Designing a minibinder against a LysR substrate-binding domain

A binder for this site must satisfy three kinds of chemistry at once: a strand edge that offers backbone hydrogen bonds, a greasy surface beside it, and a rim carrying both positive and negative charges. The target is a LysR substrate-binding domain-containing protein from Bacillota, and the binder has 70 residues. All structures and mutation effects here are computed, not measured.

Target sequence: MQGLYVCRGYRQFYKGSGEIKLYTIGSQSACWDFERDYPLINCETDSFIMPALGRDDDVVSLFDRNGIVPNIHFTTLENFATMAMIEKGLGMSVMNNLITEKWNCDVVKIPVDPPSRITLGLAVPSYKQASPAVKRFIKYAVERLKKIE

Starting binder: MEEEILEKGFEKLEQAIRLFLEASGLPSRKVSSVVESKSTGSRYLFTFELIRRPGSIIIFIAIRELEPEN

This is the structural model for those sequences.
Amino acid sequence: MQGLYVCRGYRQFYKGSGEIKLYTIGSQSACWDFERDYPLINCETDSFIMPALGRDDDVVSLFDRNGIVPNIHFTTLENFATMAMIEKGLGMSVMNNLITEKWNCDVVKIPVDPPSRITLGLAVPSYKQASPAVKRFIKYAVERLKKIE
Amino acid sequence: MEEEILEKGFEKLEQAIRLFLEASGLPSRKVSSVVESKSTGSRYLFTFELIRRPGSIIIFIAIRELEPEN
């Protein structure tokens, strides 16, 4: 997707390139309903592990806009610690797909309902005036970012 | 710009996105990385400025070709 985007008071070239989705992350040994997305309201009763000291804006915003107060059993500093705790059956969490792809952990990912997506856009002051190097990199990066699941 | 530089530059972009997502409460961040090709000696300075907006992250990209070290 291509378009114009206003930032810092000037028109700027913006190219939509991908989406970051939030997923419910749970233990392989727990019982999950794979025939539907995970109802976010269930975070009020399931044992929730709050990632990034509760400072992850995407997670906090998701709960806030849905009026949900998660049942926080643990809070972690690092995503790897969260993943390790989930593997051990200490709880579940919500994370974006870029974080979960970094870690090769034995966990289950289930899309959240309602869904949460973050659009990624690559921008330059002017695409017409951009150098050949910038243009080539943007084309490359757009195609690579579209493959984020 | 050669394939090696594109791949390494993208790795830096992806890392910048991941770190920005993990940096709760941060409305913007600017990072720069030098990317170098082992095969040609080409060097580029990649600068990413990430800005959080409602429902999106906008990433301004600047690339500057550097003089070879040798």

The binder's third strand pairs with the target's backbone at Thr119, Gly121 and Ala123, while its first helix lies across target Leu98, Phe137 and Tyr140. Each trial mutates the binder, starting from the running best, and its mutations carry forward only if it comes out ahead.

What do I5T and F60G do to the starting design?

Result: The pair is predicted to be neutral. Glycine on the third strand gives up the ring's packing against target Cys7, Gln12 and Ala123, suggesting that the ring is dispensable. Helix position 5 makes no stable contact either way.

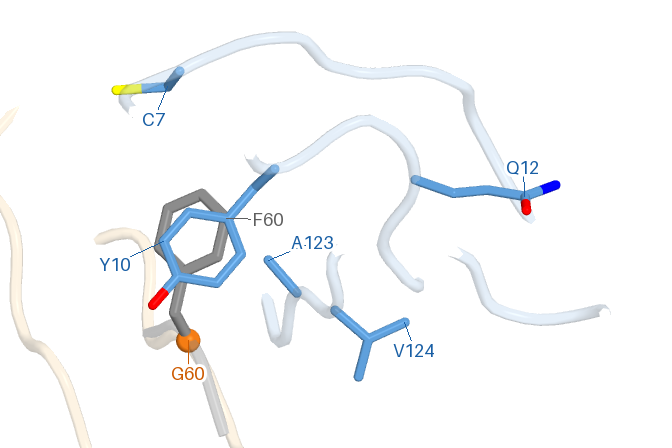
F60G near target Cys7, Gln12 and Ala123, with the old side chain gray, the new residue orange and the target blue. In every panel, a dashed line is a polar contact in that particular model; a bond that most other predictions lack is treated as absent in the text.

How does the helix take E7I and I17Y?

Result: The design comes out far behind in the prediction. Binder Ile17 rests against target Leu98 and Leu120, whereas tyrosine finds no lasting partner and the binder shifts. The ring may be too bulky here, although E7I, which still only grazes target Tyr140, is not tested separately.

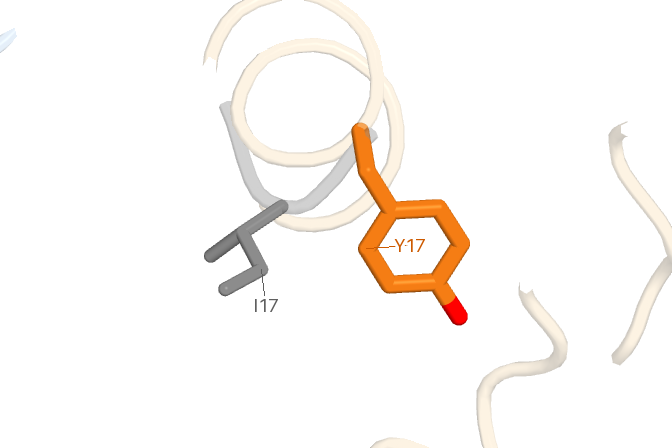
I17Y, with the old binder overlaid on the new pose and no target residue near enough to draw.

What about M1V, E3F and I17L?

Result: The prediction is essentially unchanged. Leucine keeps isoleucine's partners and adds target Ile20, a plausible fit for a similarly sized aliphatic group. Binder Val1 stays against target Ala133, and Phe3 settles on target Tyr140.

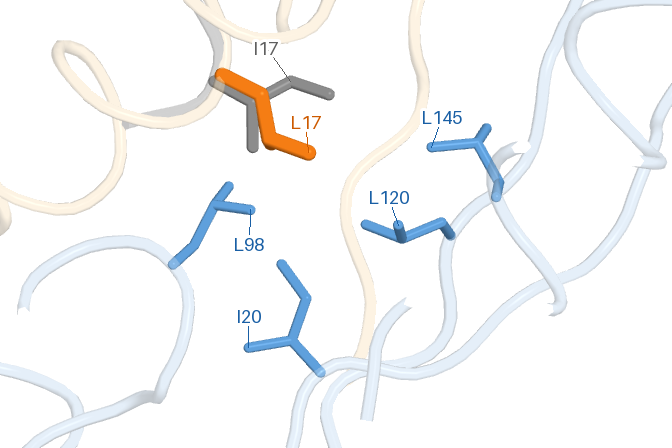
I17L among target Ile20, Leu98 and Leu120.

What happens with G25M and I63Y?

Result: Together they are predicted to be neutral. Methionine in the loop after the helix trades a backbone hydrogen bond to target Asp57 for contact with Ala52 and Leu77. Tyrosine on the third strand keeps target Val134 but exchanges Phe137 for Ala133.

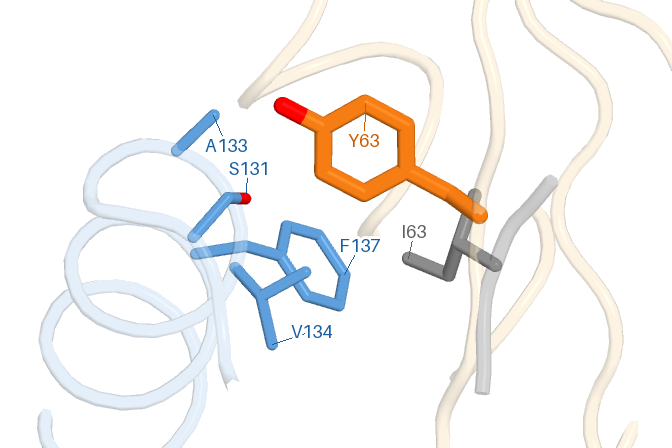
I63Y beside target Ala133, Val134 and Phe137.

How do the strands respond to R53L and I61V?

Result: The design comes out level in the prediction. Leucine loses arginine's hydrogen bond to target Tyr5. Valine, one carbon smaller than isoleucine, still reaches target Leu122 and Phe137 and preserves the backbone pairing with Ala123.

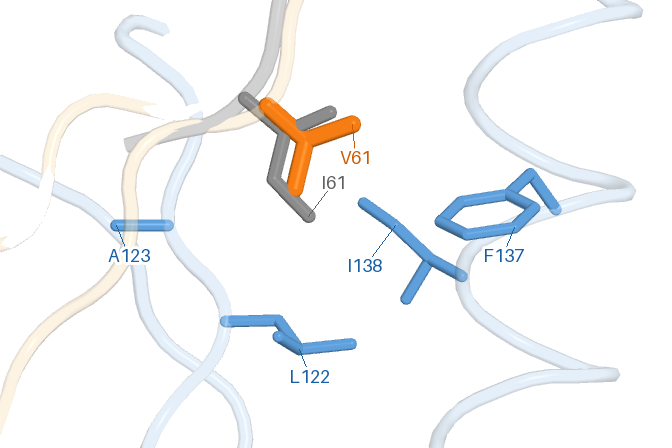
I61V with target Leu122, Ala123 and Phe137.

What follows from E7L and I57E?

Result: This pair is predicted to be deleterious. On the third strand, binder Ile57 nestles against target Ile118 and Leu120. Glutamate keeps the backbone pairing but loses Leu120 and approaches target Asp58, so repulsion and poorer packing are likely costs. Position 7 remains peripheral.

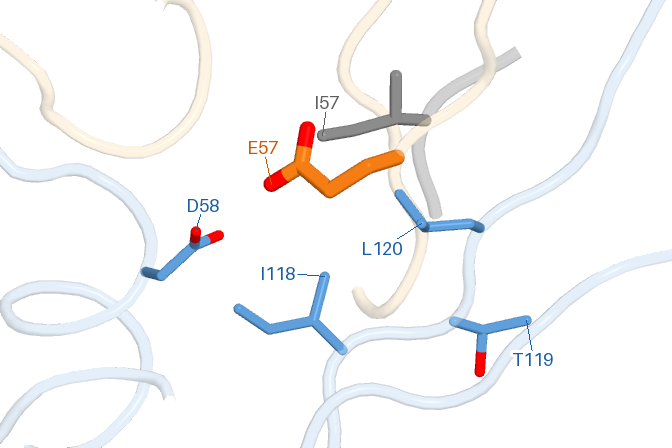
I57E near target Asp58, Ile118 and Leu120.

Where do I59V and F60L leave the design?

Result: They leave the prediction about where it was. Valine retains target Leu122 and the backbone bonds to Gly121 and Ala123. Leucine lets go of target Cys7 but still covers Gln12 and Ala123.

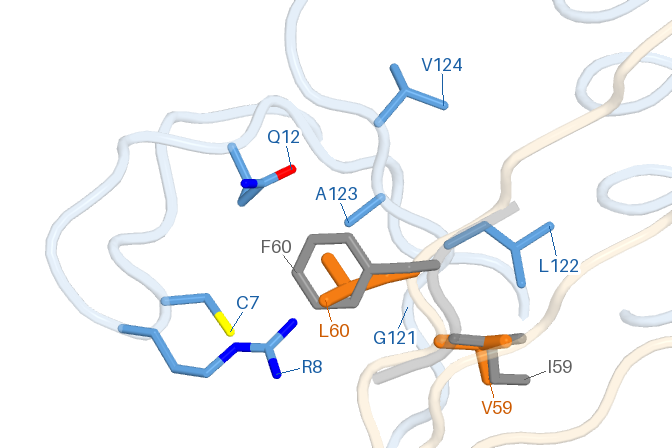
F60L and I59V alongside target Gln12, Leu122 and Ala123.

What is the effect of E7R and F60S?

Result: The pair is predicted to be beneficial and becomes the running best. Serine replaces the ring's packing with a hydrogen bond to target Gln12, arginine only skims target Tyr140, and binder Ile17 gains target Leu145. The new bond may help, but neither mutation can be credited alone.

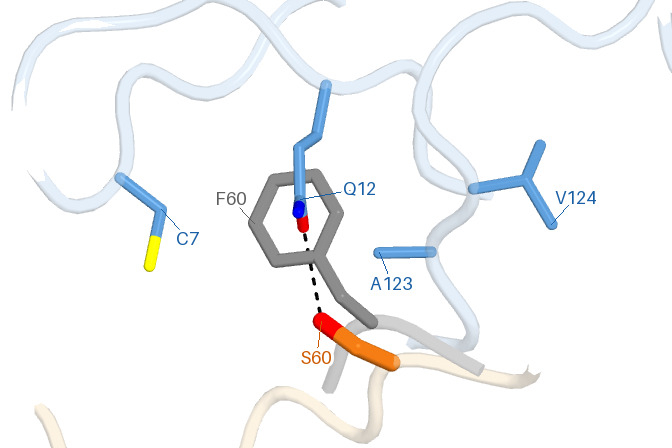
F60S beside target Cys7, Gln12 and Ala123.

How do E3M, I58V and S60V fare?

Result: They come out behind in the prediction. Methionine exchanges a salt bridge to target Arg136 for contact with Tyr140. Binder Val58 falls short of target Tyr5, and Val60 has no hydroxyl to offer target Gln12. Any of these losses could contribute.

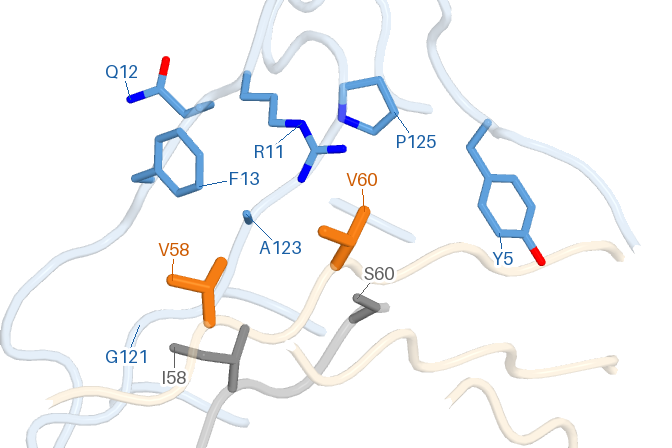
I58V and S60V near target Tyr5, Gln12 and Ala123.

What do E3Q, L6F and L13W do along the helix?

Result: They are predicted to be strongly deleterious. Glutamine gives up the salt bridge to target Arg136, while phenylalanine keeps leucine's partners. Tryptophan extends beyond target Phe137 to Leu122 and Leu145, yet binder residues 17, 21 and 22 lose contacts. The added bulk may unsettle the helix.

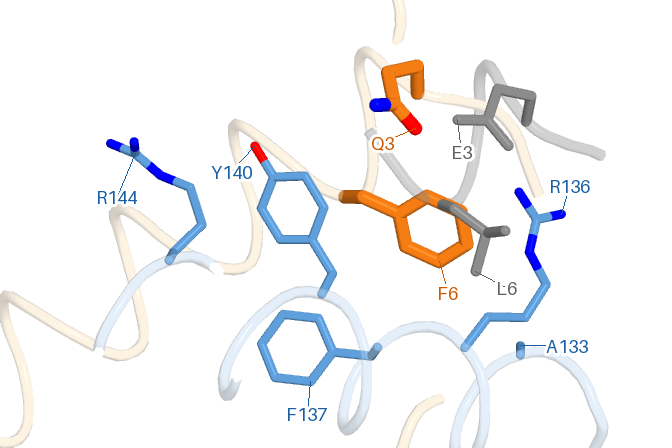
L6F and E3Q by target Arg136, Phe137 and Tyr140.

What about L6M with S60W?

Result: The combination is predicted to be neutral. Methionine on the helix loses target Phe137. Tryptophan gives up the bond to target Gln12 but spreads over Cys7, Ala123, Val124 and Pro125, which may compensate.

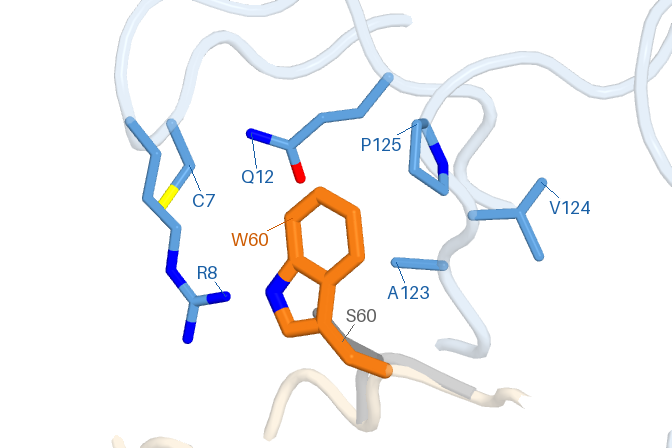
S60W with target Cys7, Ala123, Val124 and Pro125.

How do S24P and S56A compare with the running best?

Result: They come out even in the prediction. Proline in the loop loses hydrogen bonds to target Asp56 and Asn79 while staying against Asp56. On the third strand, alanine touches target Thr119 as serine does.

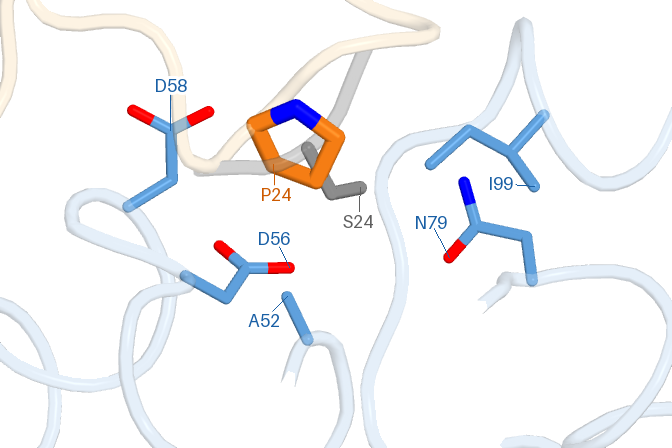
S24P near target Asp56 and Asn79.

What comes of R7K and L21F?

Result: The predicted effect is neutral. Phenylalanine near the helix's end keeps target Ile20, Asn96 and Leu98 and adds Ile118 and Leu120, while binder Ile17 loses target Leu145. Lysine, like arginine, just brushes target Tyr140.

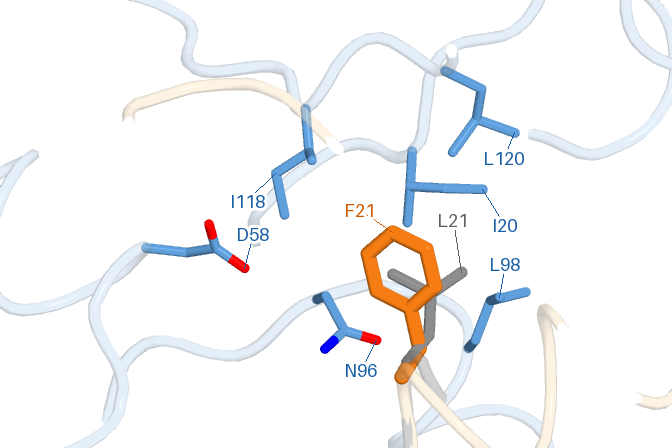
L21F among target Ile20, Leu98, Ile118 and Leu120.

What happens with L21A and S60E?

Result: The design comes out ahead in the prediction and becomes the running best. Glutamate forms a hydrogen bond to target Tyr5 and a salt bridge with Arg8. Alanine loses target Ile20 but keeps Leu98 and the backbone bond to Asn96. Either the new polar contacts or the smaller helix residue could be responsible.

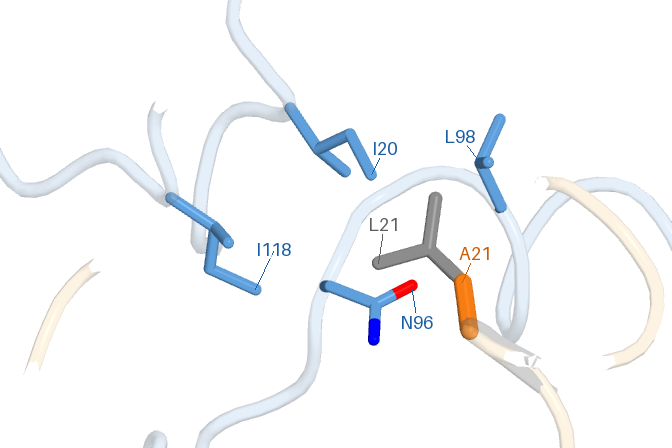
L21A beside target Ile20, Asn96 and Leu98.

How does the third strand take I57R and E60H?

Result: The pair is predicted to be deleterious. Arginine forms a salt bridge with target Asp58 but loses Leu120, and histidine trades the bonds to target Tyr5 and Arg8 for one to Gln12. Binder Leu6 and Phe10 also lose packing. Both charges tried at position 57 accompany a setback, suggesting a hydrophobic preference, though neither is tested alone.

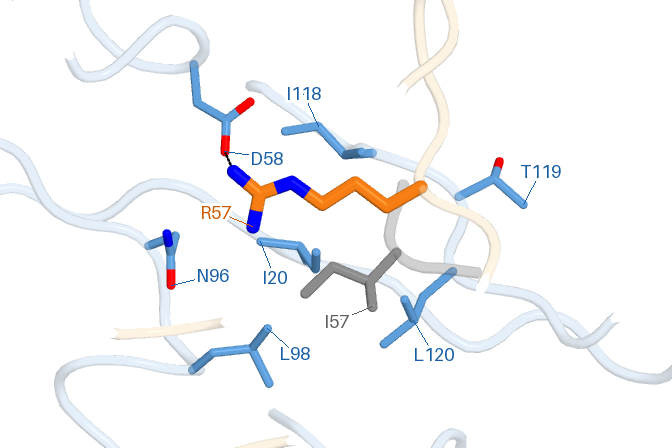
I57R near target Ile20, Asp58, Ile118 and Leu120.

What do F10L and F48W change?

Result: The prediction holds steady. Leucine on the helix keeps target Tyr140 and Ala141 and gains Phe137, but no longer reaches Arg144 or Leu145. Tryptophan on the second strand maintains the aromatic contact with target Phe137.

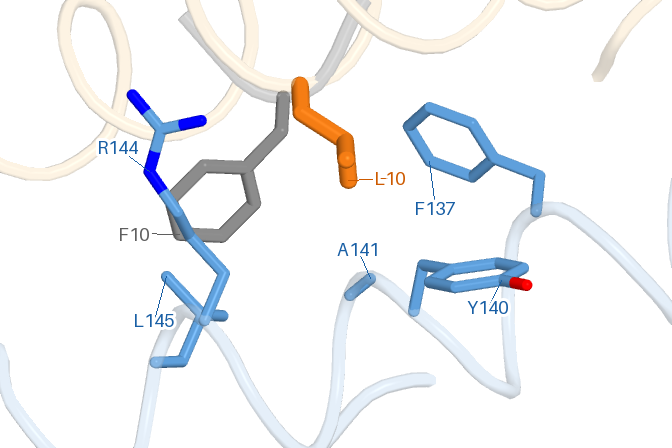
F10L with target Phe137, Tyr140 and Ala141.

How do R7L and F10M fare?

Result: They are predicted to be neutral. Flexible methionine covers the same target residues as phenylalanine, from Tyr140 to Leu145, so position 10 appears not to need a ring. Position 7 again makes only glancing contact.

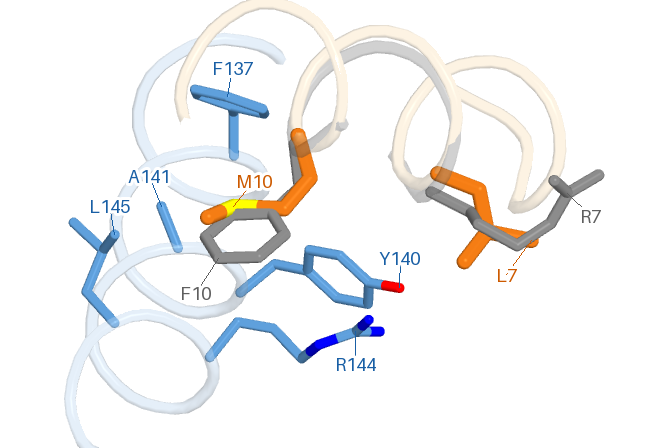
F10M and R7L beside target Tyr140, Arg144 and Leu145.

What is the effect of E22M and R52A?

Result: The design comes out level in the prediction. The helix loses its salt bridge to target Lys102, and the second strand loses its bridge to target Asp58. A new backbone bond from binder Gly55 to that aspartate may partly compensate.

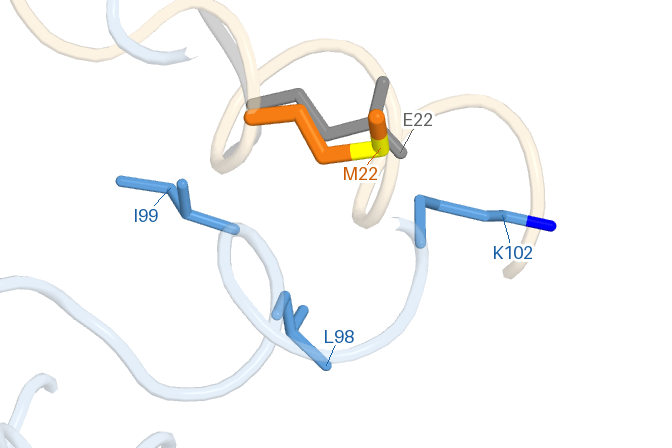
E22M near target Leu98, Ile99 and Lys102.

How does the loop respond to S24G, G25S and P27K?

Result: The set is predicted to be beneficial and is kept. Glycine trades hydrogen bonds to target Asp56 and Asn79 for a backbone bond with Asp57. The new serine leans on target Arg55, and lysine forms a salt bridge with Asp57 where proline has no stable partner. A better match to this acidic loop may explain the gain, even though binder Glu60 loses its bridge to target Arg8.

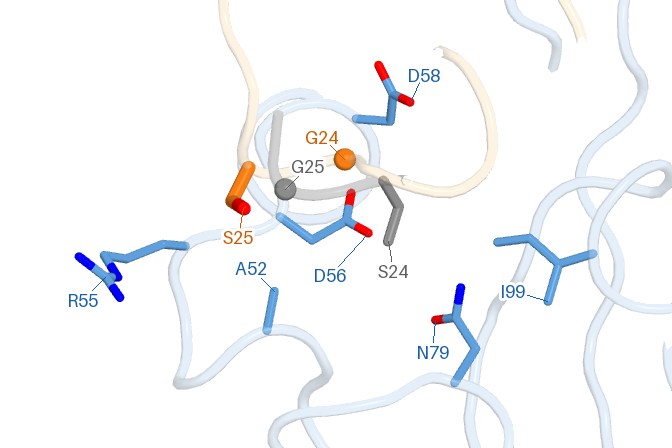
S24G and G25S by target Arg55, Asp56 and Asn79.

This design is the overall best and comes out far ahead of the start in the prediction. It carries E7R, L21A, S24G, G25S, P27K and F60E.

Final binder: MEEEILRKGFEKLEQAIRLFAEAGSLKSRKVSSVVESKSTGSRYLFTFELIRRPGSIIIEIAIRELEPEN

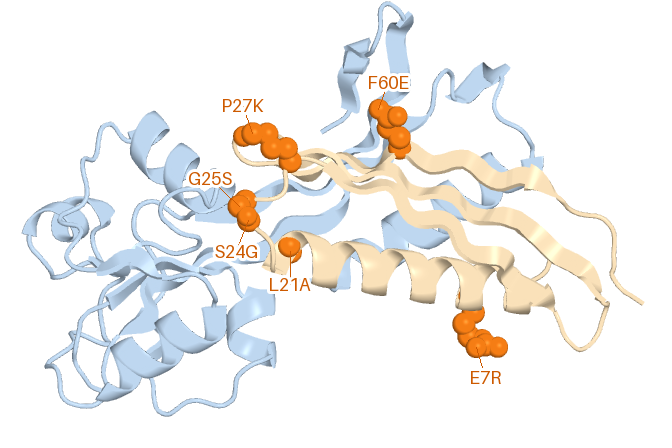
The final complex, with the target pale blue, the binder pale orange and side chains that differ from the start as orange spheres.

For this target, the predictions favor a strand that pairs through the backbone of binder positions 55, 57, 59 and 61, with aliphatic side chains at 57, 59 and 61 facing target Ile118, Leu120 and Leu122. Hydrophobic binder residues at 6, 10, 13, 46, 48 and 63 cover the target helix around Phe137 and Tyr140. Position 10 accepts phenylalanine, leucine or methionine, position 17 isoleucine or leucine, and position 21 needs no more than alanine.

Around that core, the favored design places Glu3 by target Arg136, and Gly24 and Lys27 by target Asp57. Binder position 60 tolerates varied side chains, with serine and glutamate appearing in predicted gains. Because every mutation comes with others, the cautions are inferences: avoid charge at 57, large aromatics at 13 and 17, and removing the polar contacts at 3 and 60 together.